# Fitting a helical minibinder to a DUF5615 protein

How does a stiff bundle of helices grip a surface that is part helix and part loop? On this DUF5615 domain-containing protein from Chloroflexota, the site mixes greasy side chains with polar and charged ones, so a binder has to match both shape and chemistry.

Target sequence: MSLRLYLDDCAFSHVLRRLLREAGHDVETPADVVPPLTGKTDLAHWLHAKAVGRVILTRNPKDFEALHTQDPVHSGVLAIDLDNDPTRDMHHRDVVRAIANLEATGVTIAGGFWSLNSYRW

Starting binder, 93 residues: MRALRRLAELRRRYRGTLREVLDLFERFARANARGELPDSVFEAYFQLVRAEAERIIRSPRASPEERREARRVYEEAREIYEAHRREVRRAAR

Predicted structure:
């Protein structure tokens, strides 16, 4: 399946973007927005993603979890958490696989806050 | 353009999420005026202003003053949105 993704500034990587697009996802970054949203606040990224119907992918889950708790009306949030053991951190291919695993569960992603770390299969 | 000036002035009077939504609305209004943003995408940002105002009005934690503020923001933003569309339409001829 494919998602319409919005990568926040902290999640952005040229390699990750490429791998997500190769997996069939429609990926937008802050630099792709006209005018660009590069360097804007987490709230700005949240509001943009809500307005255009994109699922947020973030490495900075605390701020987005708080926003989700206040307002669950959105297209979904996919969070990448750092592990206490850095050898267990998700690499780019792990992120792509976790998204595919989450999709395979058949859950409705919209309105949810999803830890991709739980979908490392 | 007159609507864009009104929007910049409106934005400065508010704080918090209302200010951030108005900042985005202004940013994308300018892009729309330059022909860089389709009307449908720009309309989504006006609807975001409406949605944020409605969230505050319905919030059990909002004070009466905050609710009045949110209503005022929506009413002014709607007038600005409609004026902006008229100004852009006239300029395009």
């Amino acid at each position: 399946m494919s998602l319409r993704l919005y990568l926040d500034d902290c999640a952005f990587s040229h390699v990750l973007r490429r791998l997500l697009r190769e997996a069939g996802h429609d990926v937008e970054t802050p630099a792709d927005v006209v005018p660009p949203l590069t360097g804007k606040t987490d709230l700005a990224h949240w509001l943009h993603a809500k307005a255009v119907g994109r699922v947020i992918l973030t490495r900075n889950p605390k701020d987005f979890e708080a926003l989700h708790t206040q307002d669950p009306v959105h297209s979904g949030v996919l969070a990448i958490d750092l592990d206490n053991d850095p050898t267990r951190d998700m690499h780019h291919r792990d992120v792509v696989r976790a998204i595919a695993n989450l999709e395979a569960t058949g859950v409705t992603i919209a309105g949810g806050f999803w830890s991709l770390n739980s979908y490392r299969w | 353009m007159r609507a864009l000036r009104r929007l910049a002035e409106l934005r400065r009077r508010y704080r918090g999420t209302l200010r951030e939504v108005l900042d985005l609305f202004e940013r994308f209004a300018r892009a729309n005026a330059r022909g860089e943003l389709p009307d449908s995408v720009f309309e989504a940002y006006f609807q975001l202003v409406r949605a944020e105002a409605e969230r505050i009005i319905r919030s059990p934690r909002a004070s009466p003053e905050e609710r009045r503020e949110a209503r005022r923001v929506y009413e002014e933003a709607r007038e600005i949105y409609e004026a902006h569309r008229r100004e852009v339409r006239r300029a395009a001829r």

All structures and binding effects here were computed and would need experimental confirmation. Each trial altered the current lead, initially the starting binder, and was compared with it.

## Trial 1: glutamate 20 to tyrosine

For this substitution, the model expected binding to fall sharply. On the binder's second helix, Glu20 had hydrogen-bonded to the target's Thr41 and lain against Leu43 and Leu47. The variant could not be placed reliably, perhaps because the ring was too bulky.

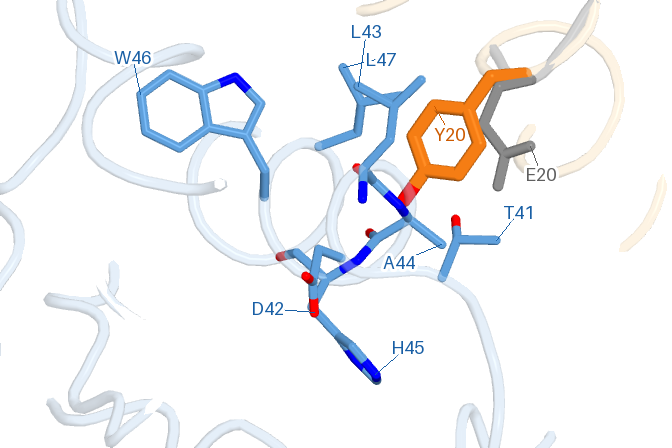
Glutamate 20 to tyrosine, overlaid on the earlier pose near target Thr41, Leu43 and Leu47, with the old side chain gray, the new one orange and the target blue. Dashes in these pictures mark polar contacts in a single prediction; the text goes by what most predictions agree on, which may be fewer bonds.

## Trial 2: arginine 27 to phenylalanine

This variant's affinity was estimated to be far higher. Arg27, also on the second helix, had touched the target's Pro35 and hydrogen-bonded to the Pro36 backbone, but sat near the positive Lys40. Phenylalanine rested against target Pro35, Leu37 and Lys40, plausibly replacing repulsion with nonpolar contact. It became the current lead.

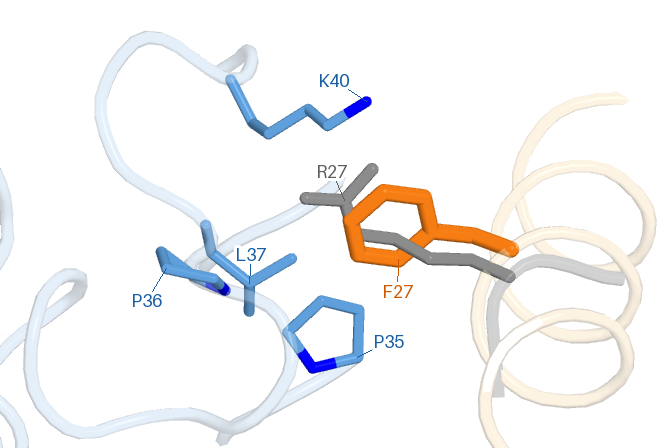
Arginine 27 to phenylalanine beside target Pro35, Pro36, Leu37 and Lys40.

## Trial 3: alanine 44 to glycine

My read on this prediction was a probable loss in affinity. Both residues, on the binder's third helix, only grazed the target's Ala51, so the contacts did not explain it.

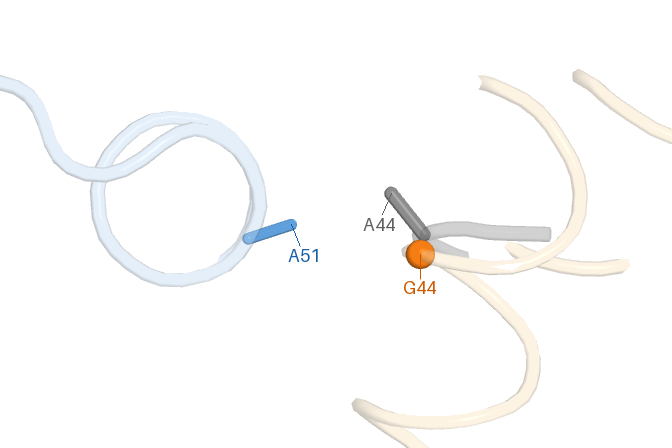
Alanine 44 to glycine near target Ala51.

## Trial 4: threonine 17 to leucine, glutamate 36 to glycine

The predicted outcome was a large loss. Thr17, on the second helix, had brushed the target's Leu43 and Gln70, whereas leucine settled against Leu47. The binder's loop position 36 skimmed target Val34 before and after. Neither the contacts nor the paired test showed which substitution was responsible.

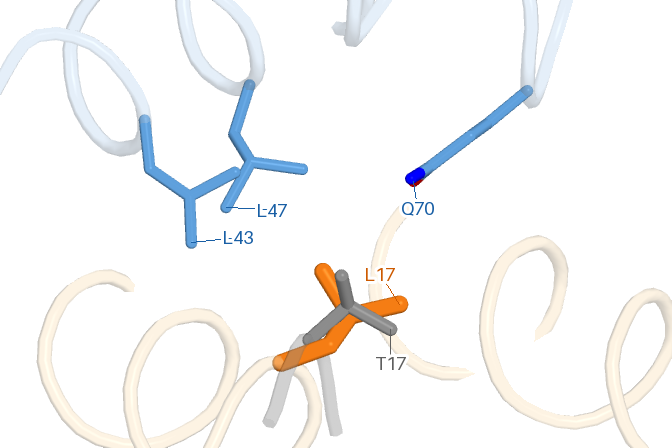
Threonine 17 to leucine near target Leu43, Leu47 and Gln70.

## Trial 5: glutamate 20 to leucine, phenylalanine 27 to serine

The model expected binding to drop steeply. Glu20 had touched the target's Leu43, and Phe27 its Pro35, Leu37 and Lys40. The variant had no dependable pose, and the two effects could not be separated.

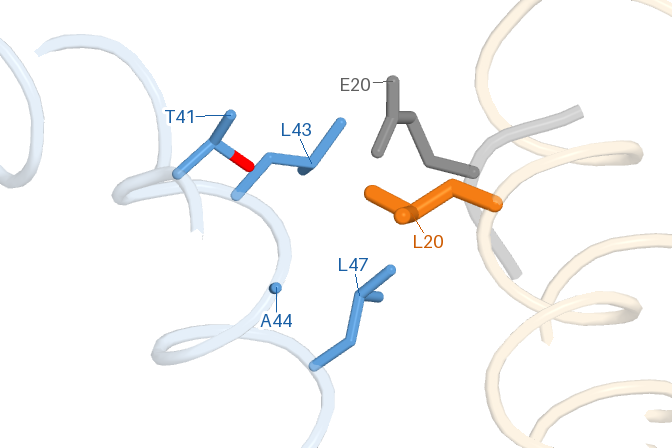
Glutamate 20 to leucine near target Thr41, Leu43, Ala44 and Leu47.

## Trial 6: leucine 37 to threonine

Affinity was estimated to be higher than the current lead's. In the binder's loop, Leu37 had only brushed the target's Val34, and threonine lightly touched both Val34 and Pro35. A smaller, polar side chain may have suited this edge, though such faint contacts explained little. Thr37 joined Phe27 in the current lead.

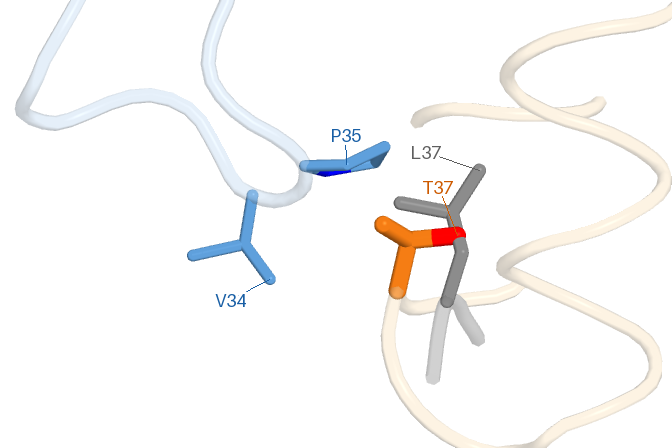
Leucine 37 to threonine beside target Val34 and Pro35.

## Trial 7: phenylalanine 27 to arginine, phenylalanine 28 to alanine

I read this prediction as a heavy loss. Arginine hydrogen-bonded to the backbone of target Pro35 and Pro36 but again approached Lys40. Phe28 had covered target Val33, Pro35 and Leu37, while alanine made no lasting contact, and the binder's Ala31 lost Pro35 too. Stripping both rings from this loop probably hurt, but Phe28's share was not isolated.

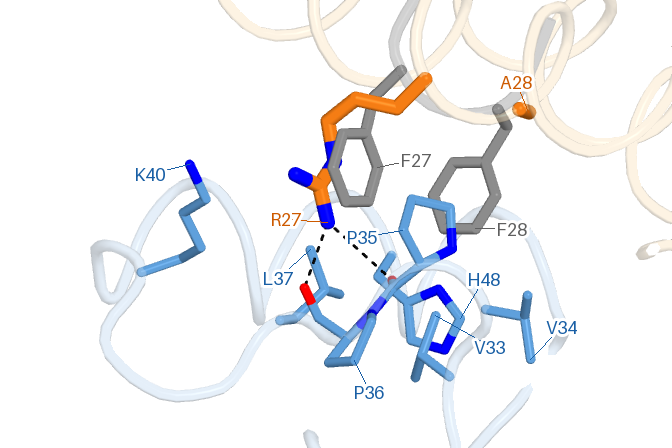
Phenylalanine 27 to arginine and phenylalanine 28 to alanine, facing target Val33, Pro35, Leu37 and Lys40.

## Trial 8: glutamate 20 to aspartate

Against the current lead, the computed outcome was a loss. Glu20 had reached the target's Leu43, Ala44 and Leu47, whereas aspartate reached only Leu43. With the charge unchanged, the missing methylene group was the likely cause.

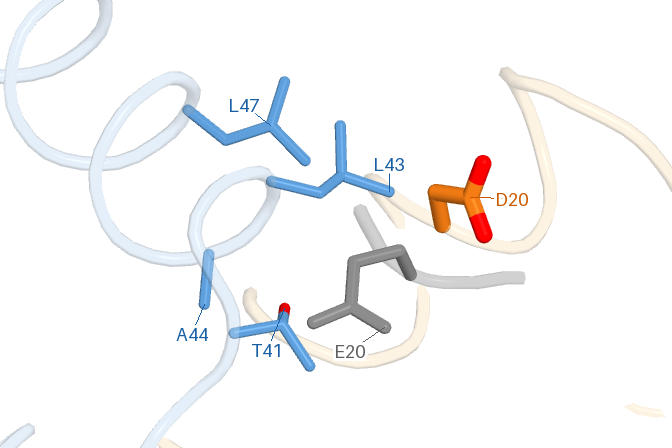
Glutamate 20 to aspartate near target Leu43, Ala44 and Leu47.

## Trial 9: leucine 24 to glutamate

Binding was expected to fall substantially. Leu24, on the second helix, had nestled against the target's Ala44 and Leu47, and the variant yielded no trustworthy pose. Burying a carboxylate against those nonpolar side chains would presumably be costly.

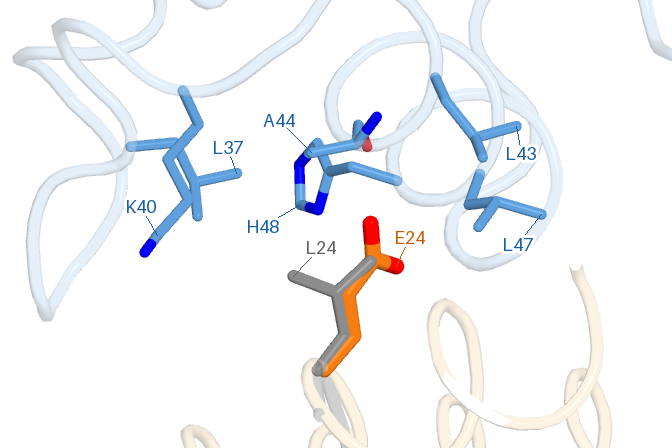
Leucine 24 to glutamate, overlaid on the earlier pose near target Ala44 and Leu47.

## Trial 10: phenylalanine 27 to serine, alanine 44 to glycine

The estimated affinity was above the current lead's. Serine gave up the ring's contacts with target Leu37 and Lys40 and merely brushed Pro35, which the binder's Ala31 also lost. Gly44, like alanine, grazed target Ala51. However, the binder's Phe28 gained target Val34 and His48, and its Val41 gained Val52.

Both substitutions had appeared in losing variants. Together, the smaller residues may have let the binder settle differently, though neither could be credited alone. Both were carried forward with Thr37.

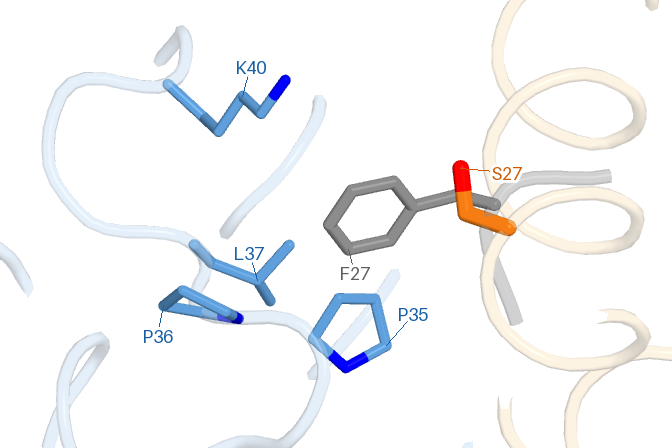
Phenylalanine 27 to serine beside target Pro35, Leu37 and Lys40.

## Trial 11: glutamate 20 to aspartate, leucine 24 to aspartate

My reading of the model was a severe loss in affinity. Glu20 and Leu24 had together covered the target's Leu43, Ala44 and Leu47, and no convincing pose remained. Two short acids probably suited that greasy patch poorly, consistent with the earlier single substitutions.

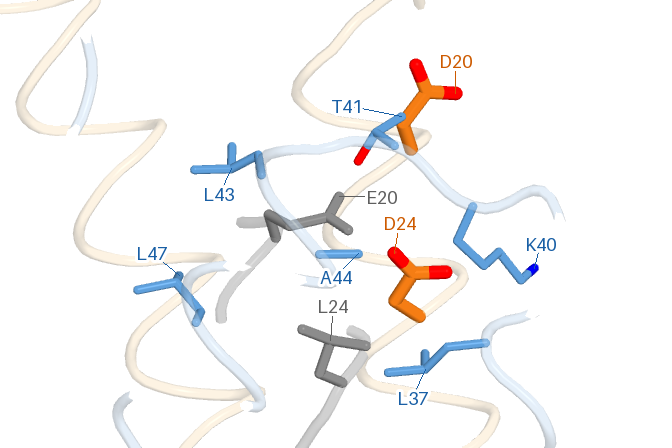
Glutamate 20 and leucine 24, each changed to aspartate, near target Leu43, Ala44 and Leu47.

## Trial 12: arginine 55 to glutamine

The modelled outcome was a loss. Arg55, on the third helix, had lain against the target's Asp71, which glutamine scarcely reached. The binder's Phe28 also lost target His48. A long, positive side chain likely made a better partner for the aspartate.

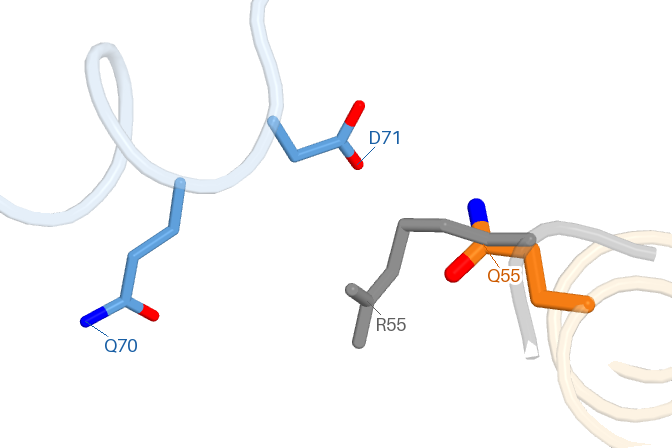
Arginine 55 to glutamine near target Gln70 and Asp71.

## Trial 13: tyrosine 45 to serine

The model expected much weaker binding. Tyr45, on the third helix, had hydrogen-bonded to the target's His48 and pressed against both His48 and Ala51. The variant's placement was uncertain. Serine kept a hydroxyl but presumably lacked the ring's reach and surface.

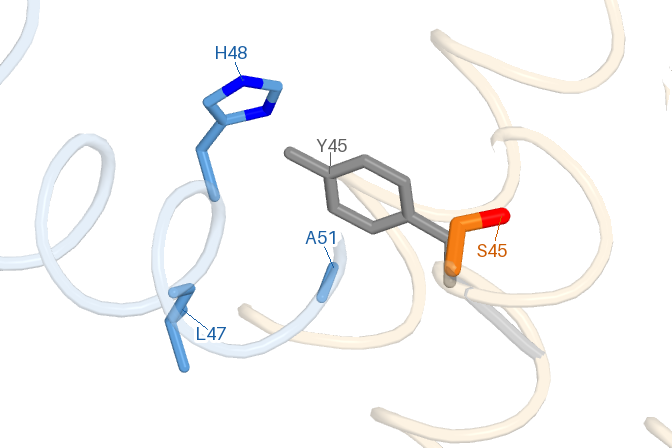
Tyrosine 45 to serine, overlaid on the earlier pose near target Leu47, His48 and Ala51.

## Trial 14: glutamate 20 to glutamine

Affinity was estimated to be close to the current lead's, which stayed in place. Glutamine kept target Leu43 but lost Leu47, and the binder's Leu24 lost target Ala44. Aspartate had also kept only Leu43 yet fared worse, so contacts were not the whole story. Length seemed to matter more than charge.

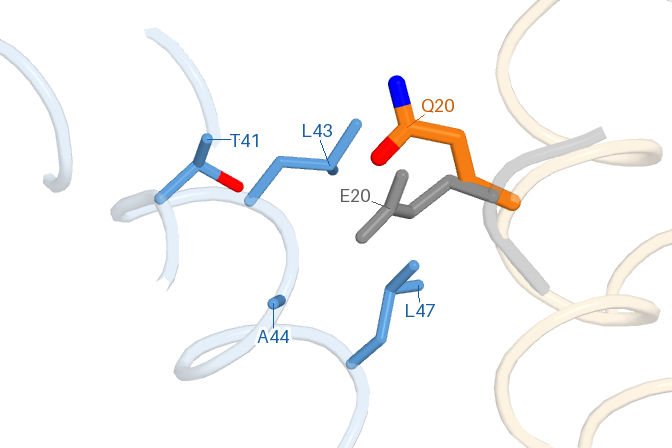
Glutamate 20 to glutamine near target Leu43, Ala44 and Leu47.

## Trial 15: threonine 17 to aspartate

I took this prediction as no real difference. Threonine had skimmed the target's Leu43 and Leu47, and aspartate made no stable contact. Salt bridges appeared from binder Glu52 to target Lys50 and from binder Arg55 to target Asp71. Meanwhile, binder Val21 and Phe28 lost target Leu47 and His48, respectively. These shifts may have cancelled, and Thr17 stayed.

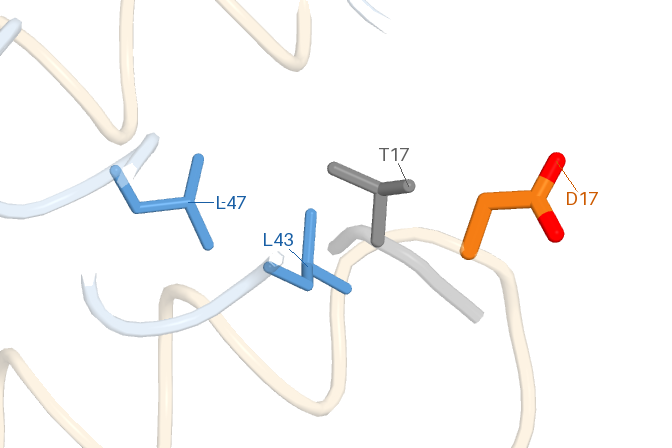
Threonine 17 to aspartate near target Leu43 and Leu47.

## Trial 16: serine 27 to phenylalanine, leucine 48 to methionine

The predicted result was a large loss. Phenylalanine recovered target Pro35, Leu37 and Lys40, and binder Ala31 regained Pro35. On the third helix, however, Leu48 had touched target Leu47, Lys50 and Ala51, while methionine kept only Leu47. Binder Glu20 also lost target Leu47, and Phe28 lost Val34 and His48. The pair may have undone the fit gained in trial 10, though blame could not be divided.

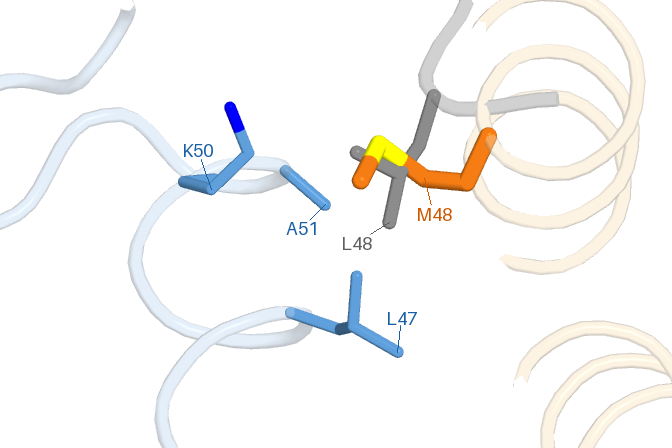
Leucine 48 to methionine near target Leu47, Lys50 and Ala51.

## Trial 17: glutamate 20 to threonine, phenylalanine 28 to tryptophan

Binding was expected to decline sharply. Glu20 had lain on the target's Leu43 and Leu47, and Phe28 among Val33, Val34, Pro35, Leu37 and His48. No reliable pose emerged. Threonine may have been too short, tryptophan too large, or both.

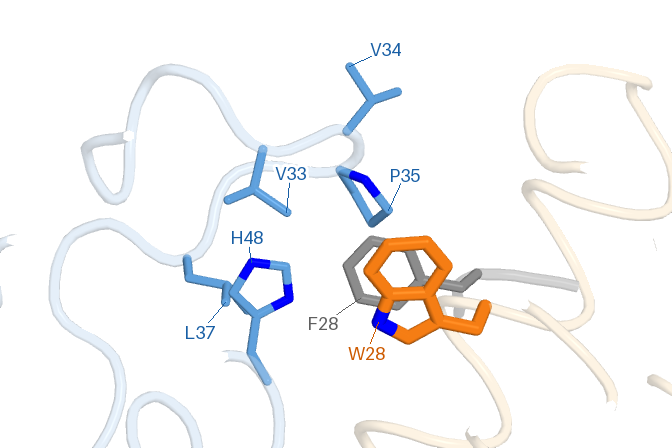
Phenylalanine 28 to tryptophan near target Val33, Val34, Pro35, Leu37 and His48.

## What this target wants

The best design came from trial 10, carrying arginine 27 to serine, leucine 37 to threonine and alanine 44 to glycine. It had a confidently modelled interface and was predicted to bind far better than the starting binder.

Final sequence: MRALRRLAELRRRYRGTLREVLDLFESFARANARGETPDSVFEGYFQLVRAEAERIIRSPRASPEERREARRVYEEAREIYEAHRREVRRAAR

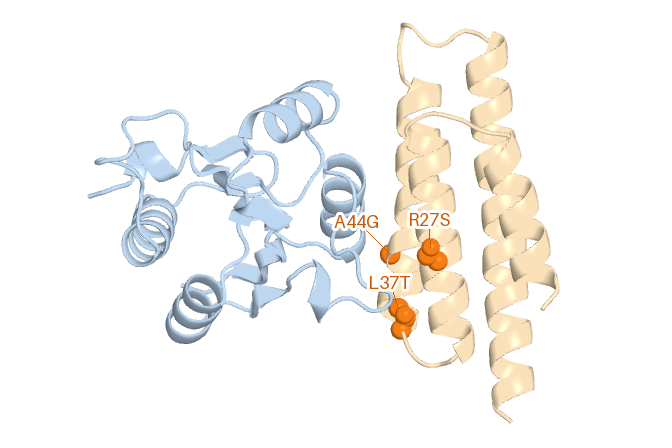
The final complex, with the target pale blue, the binder pale orange and side chains that differ from the start as orange spheres.

The predictions favored nonpolar cover for the target's helix around Leu47, supplied by the binder's Val21, Leu24 and Leu48. Position 20 did best with a long, unbranched polar residue, glutamate or glutamine. Tyr45 offered target His48 both a ring and a hydrogen bond, and Arg55 brought length and positive charge to target Asp71.

Along the target's loop from Val33 to Leu37, the binder's Phe28 made the broadest contact, although it was never changed alone. Its neighbor Thr37 hydrogen-bonded to the target's Val34 backbone in the final model. Position 27 depended on context: phenylalanine beat arginine, but serine paired with Gly44 did better still.

The predictions argued against acids at binder position 24, aspartate or tyrosine at 20, shortening Tyr45 or Arg55, and placing arginine near the target's Lys40.